The binder, an antibody Fv, covers a surface of helices and loops on a bacterial protein annotated as Pathogenicity locus, where charged side chains lie beside hydrophobic patches. All structures and binding effects here are inferred by computation; none is observed experimentally.

Target: MTTESRSADRALRSLQSLPGIGPSLAADLARLGFREPEDLAGQDGLTLFRMLEAHTGLRQDPLVLDAFRCACHSASSLEHDKELIKPWVWARTRPSRMELALM

Starting binder: VH: QVQLVESGGGSVQPGRSLRLSCEASGFTFSKSRMHWVRQPPGKGLEWVSSISYSGDIIAYADSVKGRFTISRDNARNSLYLQMNSLRLEDTAFYYCAKDDYYGGEYIGAMGYWGQGTLVTVSS VL: QSVLTQPPSASGTPGQRVTISCSGSSSNIGGAFVYWYQQLPGTAPKLLIYRDNQRPSGVPDRFSGSRSGTSASLAISGLRSEDEADYYCAALDLSGDFSDVFGTGTKVTVL

This is the structural model for those sequences.
Amino acid sequence: MTTESRSADRALRSLQSLPGIGPSLAADLARLGFREPEDLAGQDGLTLFRMLEAHTGLRQDPLVLDAFRCACHSASSLEHDKELIKPWVWARTRPSRMELALM
Amino acid sequence: QVQLVESGGGSVQPGRSLRLSCEASGFTFSKSRMHWVRQPPGKGLEWVSSISYSGDIIAYADSVKGRFTISRDNARNSLYLQMNSLRLEDTAFYYCAKDDYYGGEYIGAMGYWGQGTLVTVSS
Amino acid sequence: QSVLTQPPSASGTPGQRVTISCSGSSSNIGGAFVYWYQQLPGTAPKLLIYRDNQRPSGVPDRFSGSRSGTSASLAISGLRSEDEADYYCAALDLSGDFSDVFGTGTKVTVL
């Protein structure tokens, strides 16, 4: 492990340790001010999804909501149900597009 | 209540070193990202450095890279800034600041600041 | 290193609306949230606005923020003498090694 890695590279790698967070979503999280998994502790995945939509001005793929919910859950606890670290499991309880519009 | 108290400022000649300390209380220091921000007298704010809660992710302003080192001691609730090879333009009030939370959620802002310690670099 | 550009001063009479612009680039304001800090004379900065337009508890609703493109704006409506202070915008700059950047500062004077 090198201590001379760029801080940005370390932050993006650290965020990608969260389940469901690949390079693209890690970059999005960094833009929203999140630089490490601990910054997501106590956050709500729908809140992050809304922040990203508001920030970009564009509707986001519902799969992003699943990933954010999974990531926030993972960041909030050291012990996790093995099913709840799978982003696609969160689709089972995902609000419909109509429900998201009313929220 | 959150408190941040800086110390270690003083007057030094160019090329010399100083070490600043920030003593923290009223929050879980080991779980907070910390920052140094400076302000030359009568001028604006300039971010200097940030350090993650574990100390693994560190960033510096270009103007201080290679000369300043941020560190933390989570057992002592202390943040440090080692300032080497000081220059005239390093003269400033130095604030320590922490990222803030509202309603238990991280918001990414520097919500709590100390009162600053003055570093004067002059011949 | 990047800096966000603000007008050096702004003024108004009590009750008026004052706006403060903050100009950046695609690597900071265009890509990240904007924050605003108030610094009363002789004191440390205080958070005023976070995430472009959100107010922390205790900040009156006469303070409002907005962001568009690579620029941001702070508005103070119903100007009061206690609003006389320096105001700084801030954002994360994503070029290079992720740095926090502050604006040049705006001194608000209440006439």

Numbering runs sequentially along each chain. Binder residues are marked heavy or light, and unmarked residues are the target's. Each candidate is made from, and compared with, the best design so far, called the parent.

## Candidate 1

Problem: What follows from heavy D56E with light A32W and D97Q?

Solution: Predicted affinity falls sharply. In the parent, heavy Asp56 hydrogen-bonds through its backbone to Arg10, light Ala32 grazes Arg31 and His55, and light Asp97 hydrogen-bonds to the backbone of Ser7 and Ala8. The candidate cannot be placed reliably, and no single replacement can be blamed.

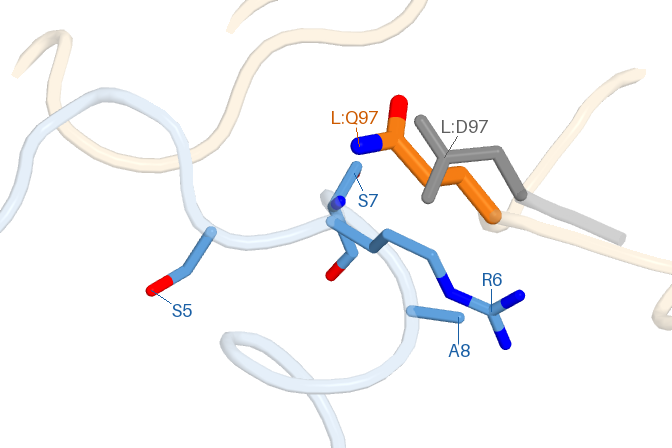
Light D97Q overlaid on the parent's pose near Arg6, Ser7 and Ala8, with the old side chain gray, the new orange and the target blue. Here and below, any dashes link polar atoms that lie close in one sampled model; the discussion ignores those that don't recur across predictions.

## Candidate 2

Problem: How does heavy S52P fare with light F33N and L92F?

Solution: It scores far below the parent. Heavy Ser52 normally brushes Glu36, light Phe33 rests against Leu32, Met51 and His55, and light Leu92 against Arg35. Proline's rigidity, lost hydrophobic packing or added bulk could each matter, but the modelled complex is too uncertain to tell.

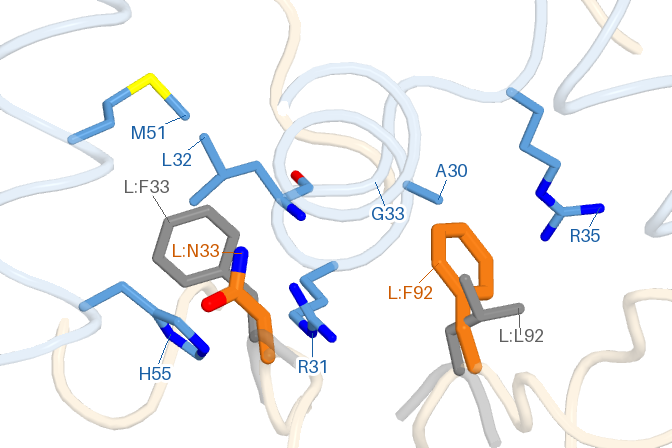
Light F33N and L92F near Leu32, Arg35, Met51 and His55.

## Candidate 3

Problem: What does light D100T do alone?

Solution: Predicted affinity rises, making this the new parent. In CDR-L3, light Asp100 forms a salt bridge with Arg35, whereas threonine makes no lasting contact. Heavy Ile57 also leaves Ala11. These losses do not explain the gain, though the bridge appears dispensable.

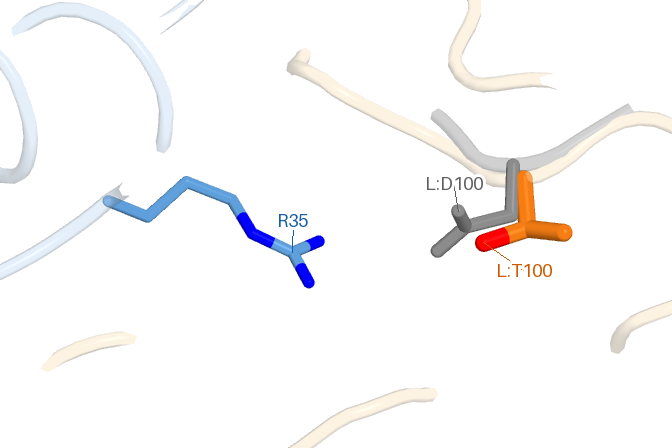
Light D100T beside Arg35.

## Candidate 4

Problem: What happens with light R51N, D97P and F98Q together?

Solution: Predicted binding is much weaker. The replacements remove light Arg51 from Met51, light Asp97 from Arg6, Ser7 and Ala8, and light Phe98 from Ala8, Ala11, Leu12 and Ala30. No dependable pose emerges, and their effects cannot be separated.

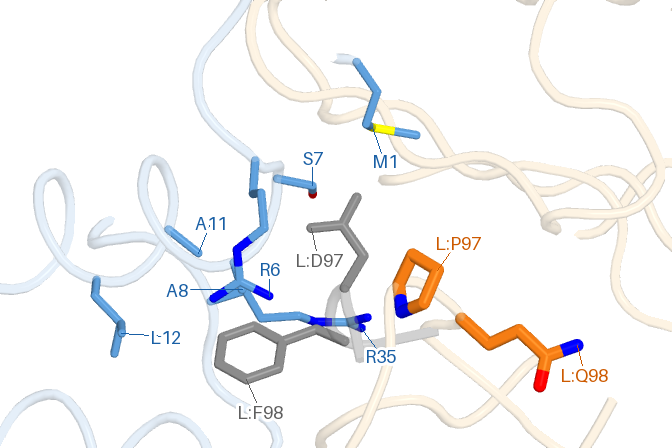
Light F98Q and D97P overlaid on the parent's pose near Arg6, Ser7, Ala8, Ala11 and Leu12.

## Candidate 5

Problem: How does heavy Y106F perform with light G31S and D97M?

Solution: Predicted affinity is lower. Heavy Phe106 keeps tyrosine's packing against Phe34 and Asp39 and gains contacts with Gly33 and Gln43, but loses the hydrogen bond to Arg35. Light Ser31 preserves a backbone bond to His55. Light Met97 trades aspartate's contacts for Glu4. The lost hydrogen bonds may contribute.

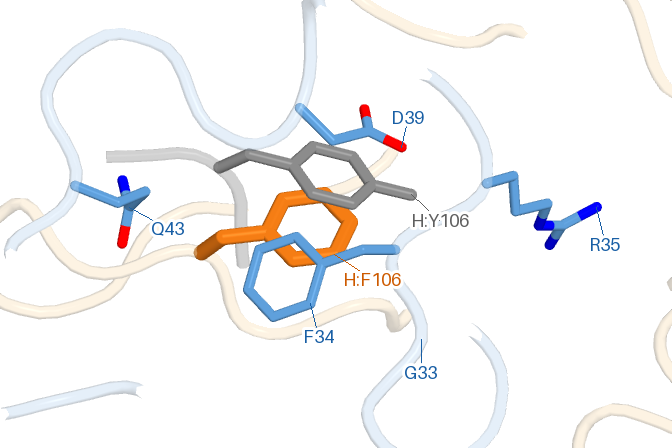
Heavy Y106F among Gly33, Phe34, Arg35, Asp39 and Gln43.

## Candidate 6

Problem: What is the effect of heavy Y106K?

Solution: It scores below the parent. Lysine holds none of this CDR-H3 tyrosine's contacts with Phe34, Arg35 and Asp39, and heavy Arg33 loses its salt bridge to Glu36. A flexible cation apparently substitutes poorly for the ring, even near an aspartate.

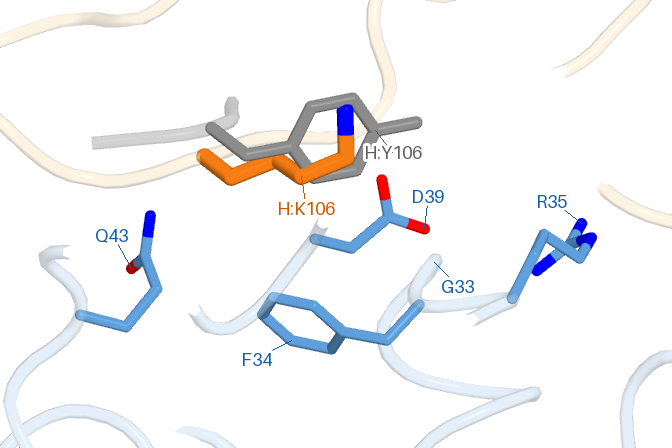
Heavy Y106K near Phe34, Arg35 and Asp39.

## Candidate 7

Problem: What comes of heavy Y106L with light L94I and G96R?

Solution: Predicted affinity drops steeply. The candidate removes the ring beside Phe34, reshapes light Leu94 against Arg31, and puts arginine where light Gly96 skims Arg6 and Ala8. Charge repulsion is conceivable, but the candidate's placement is unresolved.

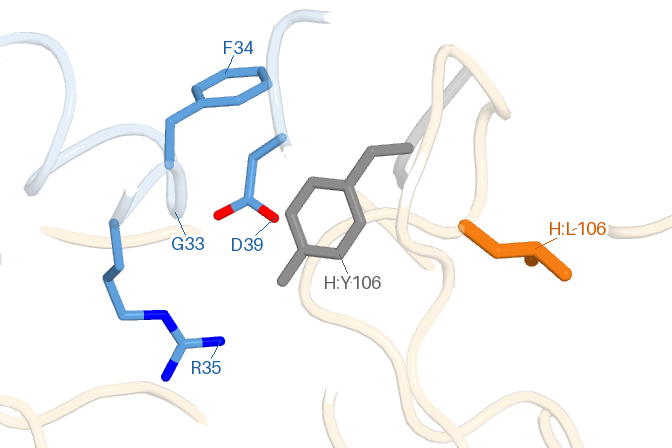
Heavy Y106L overlaid on the parent's pose near Phe34, Arg35 and Asp39.

## Candidate 8

Problem: How does heavy D56Y compare?

Solution: Predicted affinity is about the same, so the parent stays. This CDR-H2 position keeps its backbone hydrogen bond to Arg10, tyrosine adds packing there, and heavy Ile57 regains Ala11. A bond made through the backbone may explain the tolerance.

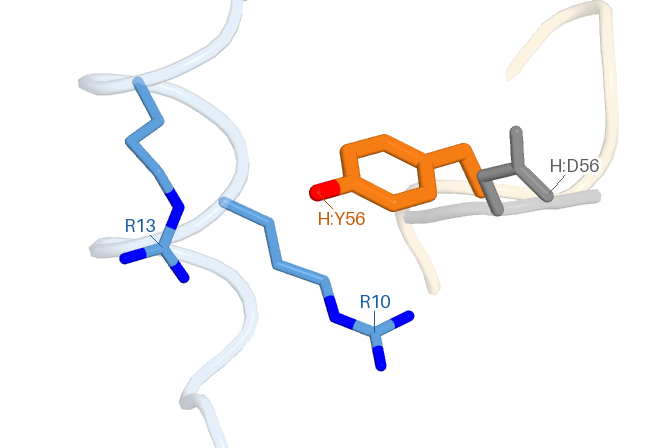
Heavy D56Y near Arg10 and Arg13.

## Candidate 9

Problem: What does light R51K change?

Solution: Predicted binding is far weaker. Light Arg51, in CDR-L2, lies against Met51; with lysine, no credible complex is modelled. Both are positive, so arginine's reach or flat guanidinium group probably matters beyond its charge.

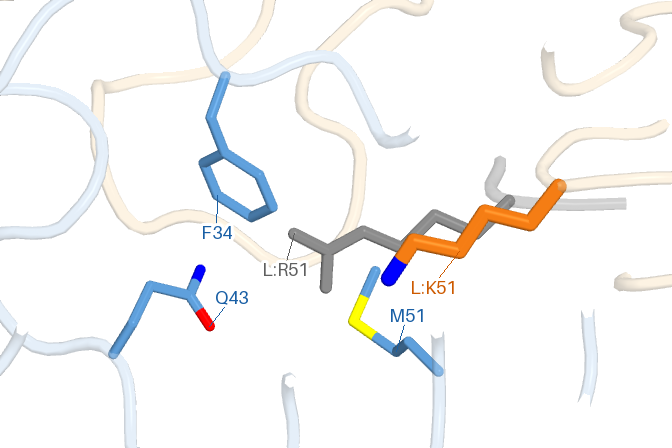
Light R51K near Phe34, Gln43 and Met51.

## Candidate 10

Problem: Where does heavy E105I with light A32G and T100D stand?

Solution: It scores above the parent and succeeds it. Heavy Ile105 extends glutamate's packing on Gln43 to Gly42. Light Gly32 keeps a backbone bond to His55, light Asp100 restores the Arg35 salt bridge, and light Arg67 loses its bond to the His55 backbone. The broader packing may help, but credit belongs to the combination, especially as threonine earlier outscored aspartate.

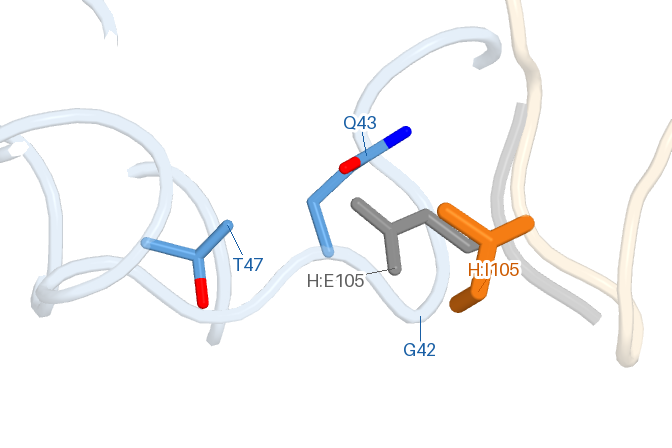
Heavy E105I near Gly42, Gln43 and Thr47.

## Candidate 11

Problem: What results from light F98L?

Solution: Predicted affinity is much lower. Light Phe98, in CDR-L3, covers Ala8, Ala11, Leu12 and Ala30. Leucine keeps only Ala8, adding contacts with Ser7 and Arg35, while heavy Ile105 loses Gly42 and Gln43. Hydrophobicity alone seems insufficient without the ring's breadth.

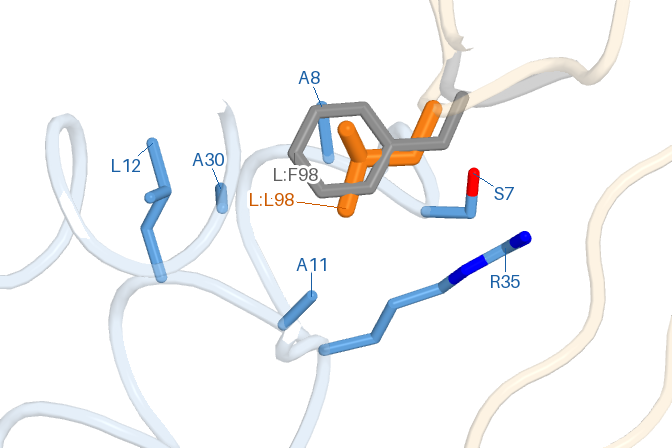
Light F98L near Ala8, Ala11, Leu12, Ala30 and Arg35.

## Candidate 12

Problem: How do heavy R33Y and I105Y fare with light D97W?

Solution: The candidate scores far below the parent. Aromatic rings replace heavy Arg33, which bridges to Glu36 and Asp39, heavy Ile105 beside Gln43, and light Asp97 beside Ser7. Lost charge pairing or crowding is plausible, though no trustworthy structure is available to check.

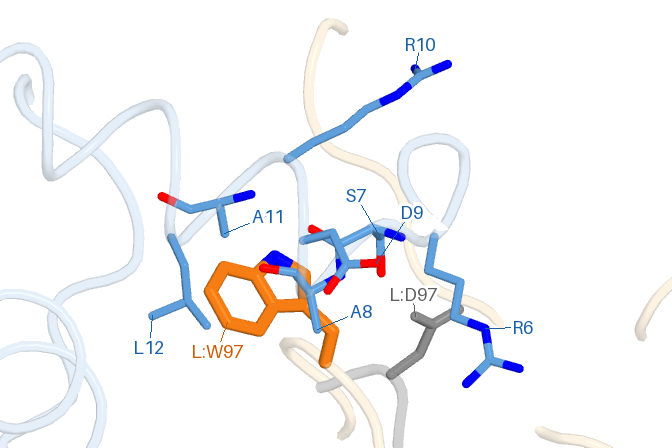
Light D97W overlaid on the parent's pose near Arg6, Ser7 and Ala8.

## Candidate 13

Problem: What happens with light F33L?

Solution: Predicted binding is essentially unchanged, and the parent is retained. Leucine at this CDR-L1 position keeps Leu32 but loses Met51, while light Phe98 gains Arg35. A smaller hydrophobic side chain seems adequate here.

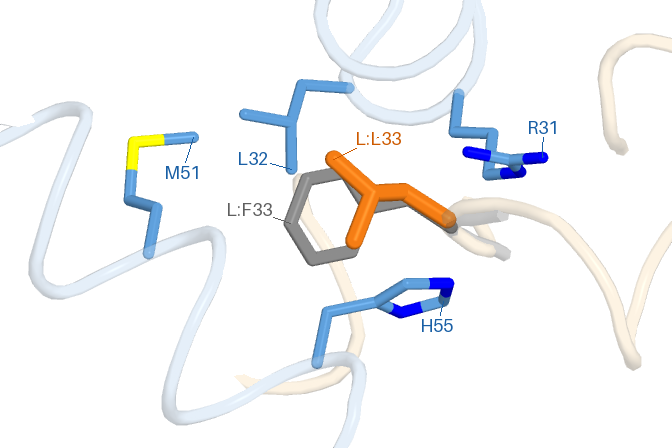
Light F33L near Leu32, Met51 and His55.

## Candidate 14

Problem: What is the effect of light F98T?

Solution: Predicted affinity falls. Small, polar threonine makes no persistent contact with the patch that phenylalanine covers, although light Leu94 picks up Ala30. This again suggests a need for the ring; the contacts do not explain why leucine fares worse still.

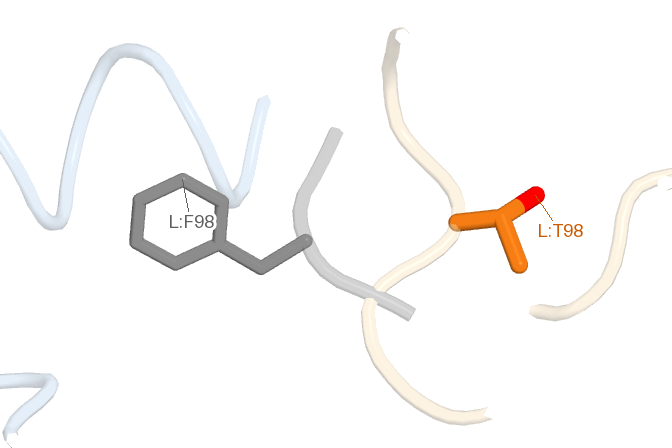
Light F98T, with no target residue close enough to draw.

## Candidate 15

Problem: What does heavy Y53R do?

Solution: Predicted binding is stronger, and this becomes the parent. In CDR-H2, heavy Tyr53 lies against Glu36 and Glu38 and hydrogen-bonds to Asp39. Arginine keeps the packing, forms salt bridges with all three and adds a backbone bond to Glu36, which heavy Ser52 now also contacts. Charge complementarity with this acidic cluster likely explains the gain.

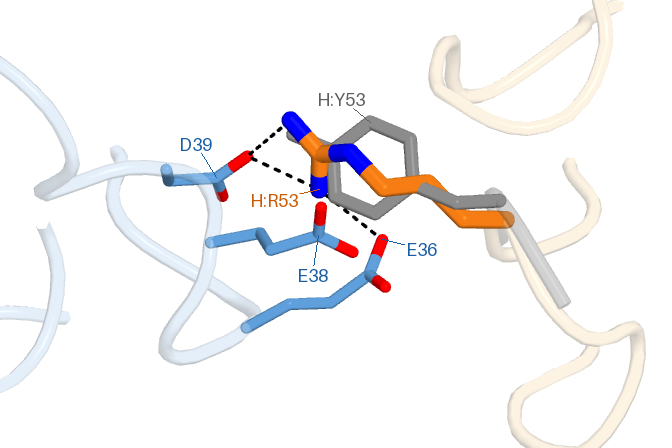
Heavy Y53R with Glu36, Glu38 and Asp39.

## Candidate 16

Problem: How does heavy Y106W perform with light G32T and D100S?

Solution: Predicted affinity is lower. Tryptophan loses tyrosine's contacts with Gly33, Phe34, Asp39 and Gln43. Light Thr32 keeps the His55 backbone bond, but light Ser100 gives up Arg35, and heavy Arg33 and heavy Arg53 lose their bridges to Glu36. The larger ring may fit poorly, though its effect is not isolated.

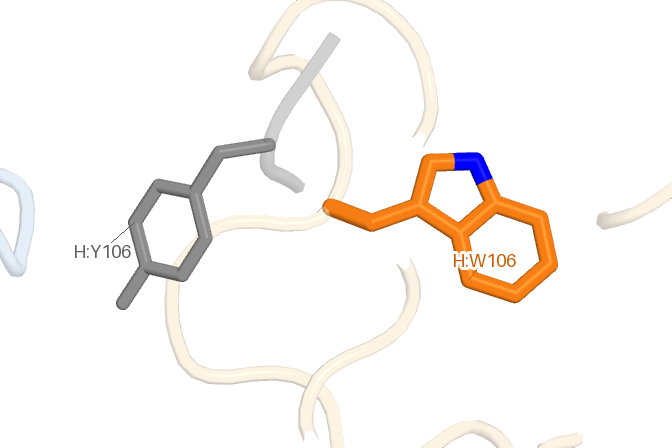
Heavy Y106W, with no target residue near enough to show.

## Candidate 17

Problem: What follows from heavy Y106V?

Solution: Predicted affinity falls sharply. Valine sustains none of tyrosine's contacts, and both salt bridges to Glu36 vanish again. Tyrosine's shape and hydroxyl may help position the neighbouring charged contacts.

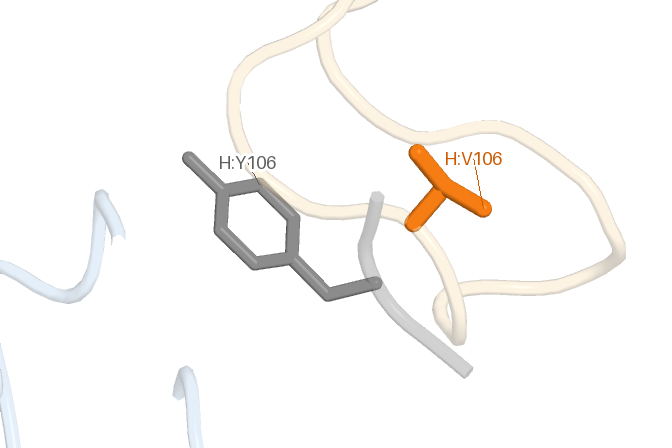
Heavy Y106V, with no target residue within drawing range.

## What this target favors

Candidate 15 is best overall, scoring far above the start with a confidently modelled interface. It carries heavy Y53R, heavy E105I and light A32G; light Asp100 is back as it began.

Final binder: VH: QVQLVESGGGSVQPGRSLRLSCEASGFTFSKSRMHWVRQPPGKGLEWVSSISRSGDIIAYADSVKGRFTISRDNARNSLYLQMNSLRLEDTAFYYCAKDDYYGGIYIGAMGYWGQGTLVTVSS VL: QSVLTQPPSASGTPGQRVTISCSGSSSNIGGGFVYWYQQLPGTAPKLLIYRDNQRPSGVPDRFSGSRSGTSASLAISGLRSEDEADYYCAALDLSGDFSDVFGTGTKVTVL

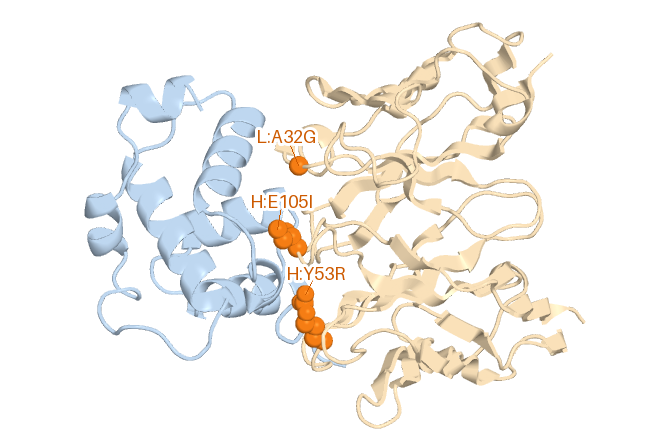
The final complex, target pale blue and binder pale orange, with side chains that differ from the start as orange spheres.

The predictions favor arginine at heavy 53 facing Glu36, Glu38 and Asp39, alongside heavy Arg33. They favor tyrosine at heavy 106 against Phe34 and Asp39, phenylalanine at light 98 over Ala8, Ala11, Leu12 and Ala30, and arginine at light 51 against Met51. Heavy Ile105 beside Gly42 and Gln43, and light Asp97 beside Arg6, Ser7 and Ala8, are supported only by combined replacements, as is heavy Arg33.

Heavy 56 tolerates tyrosine, light 33 tolerates leucine, and light 100 need not form a salt bridge. The predictions disfavor giving up the rings at heavy 106 and light 98, or exchanging light Arg51 for lysine, however conservative that looks.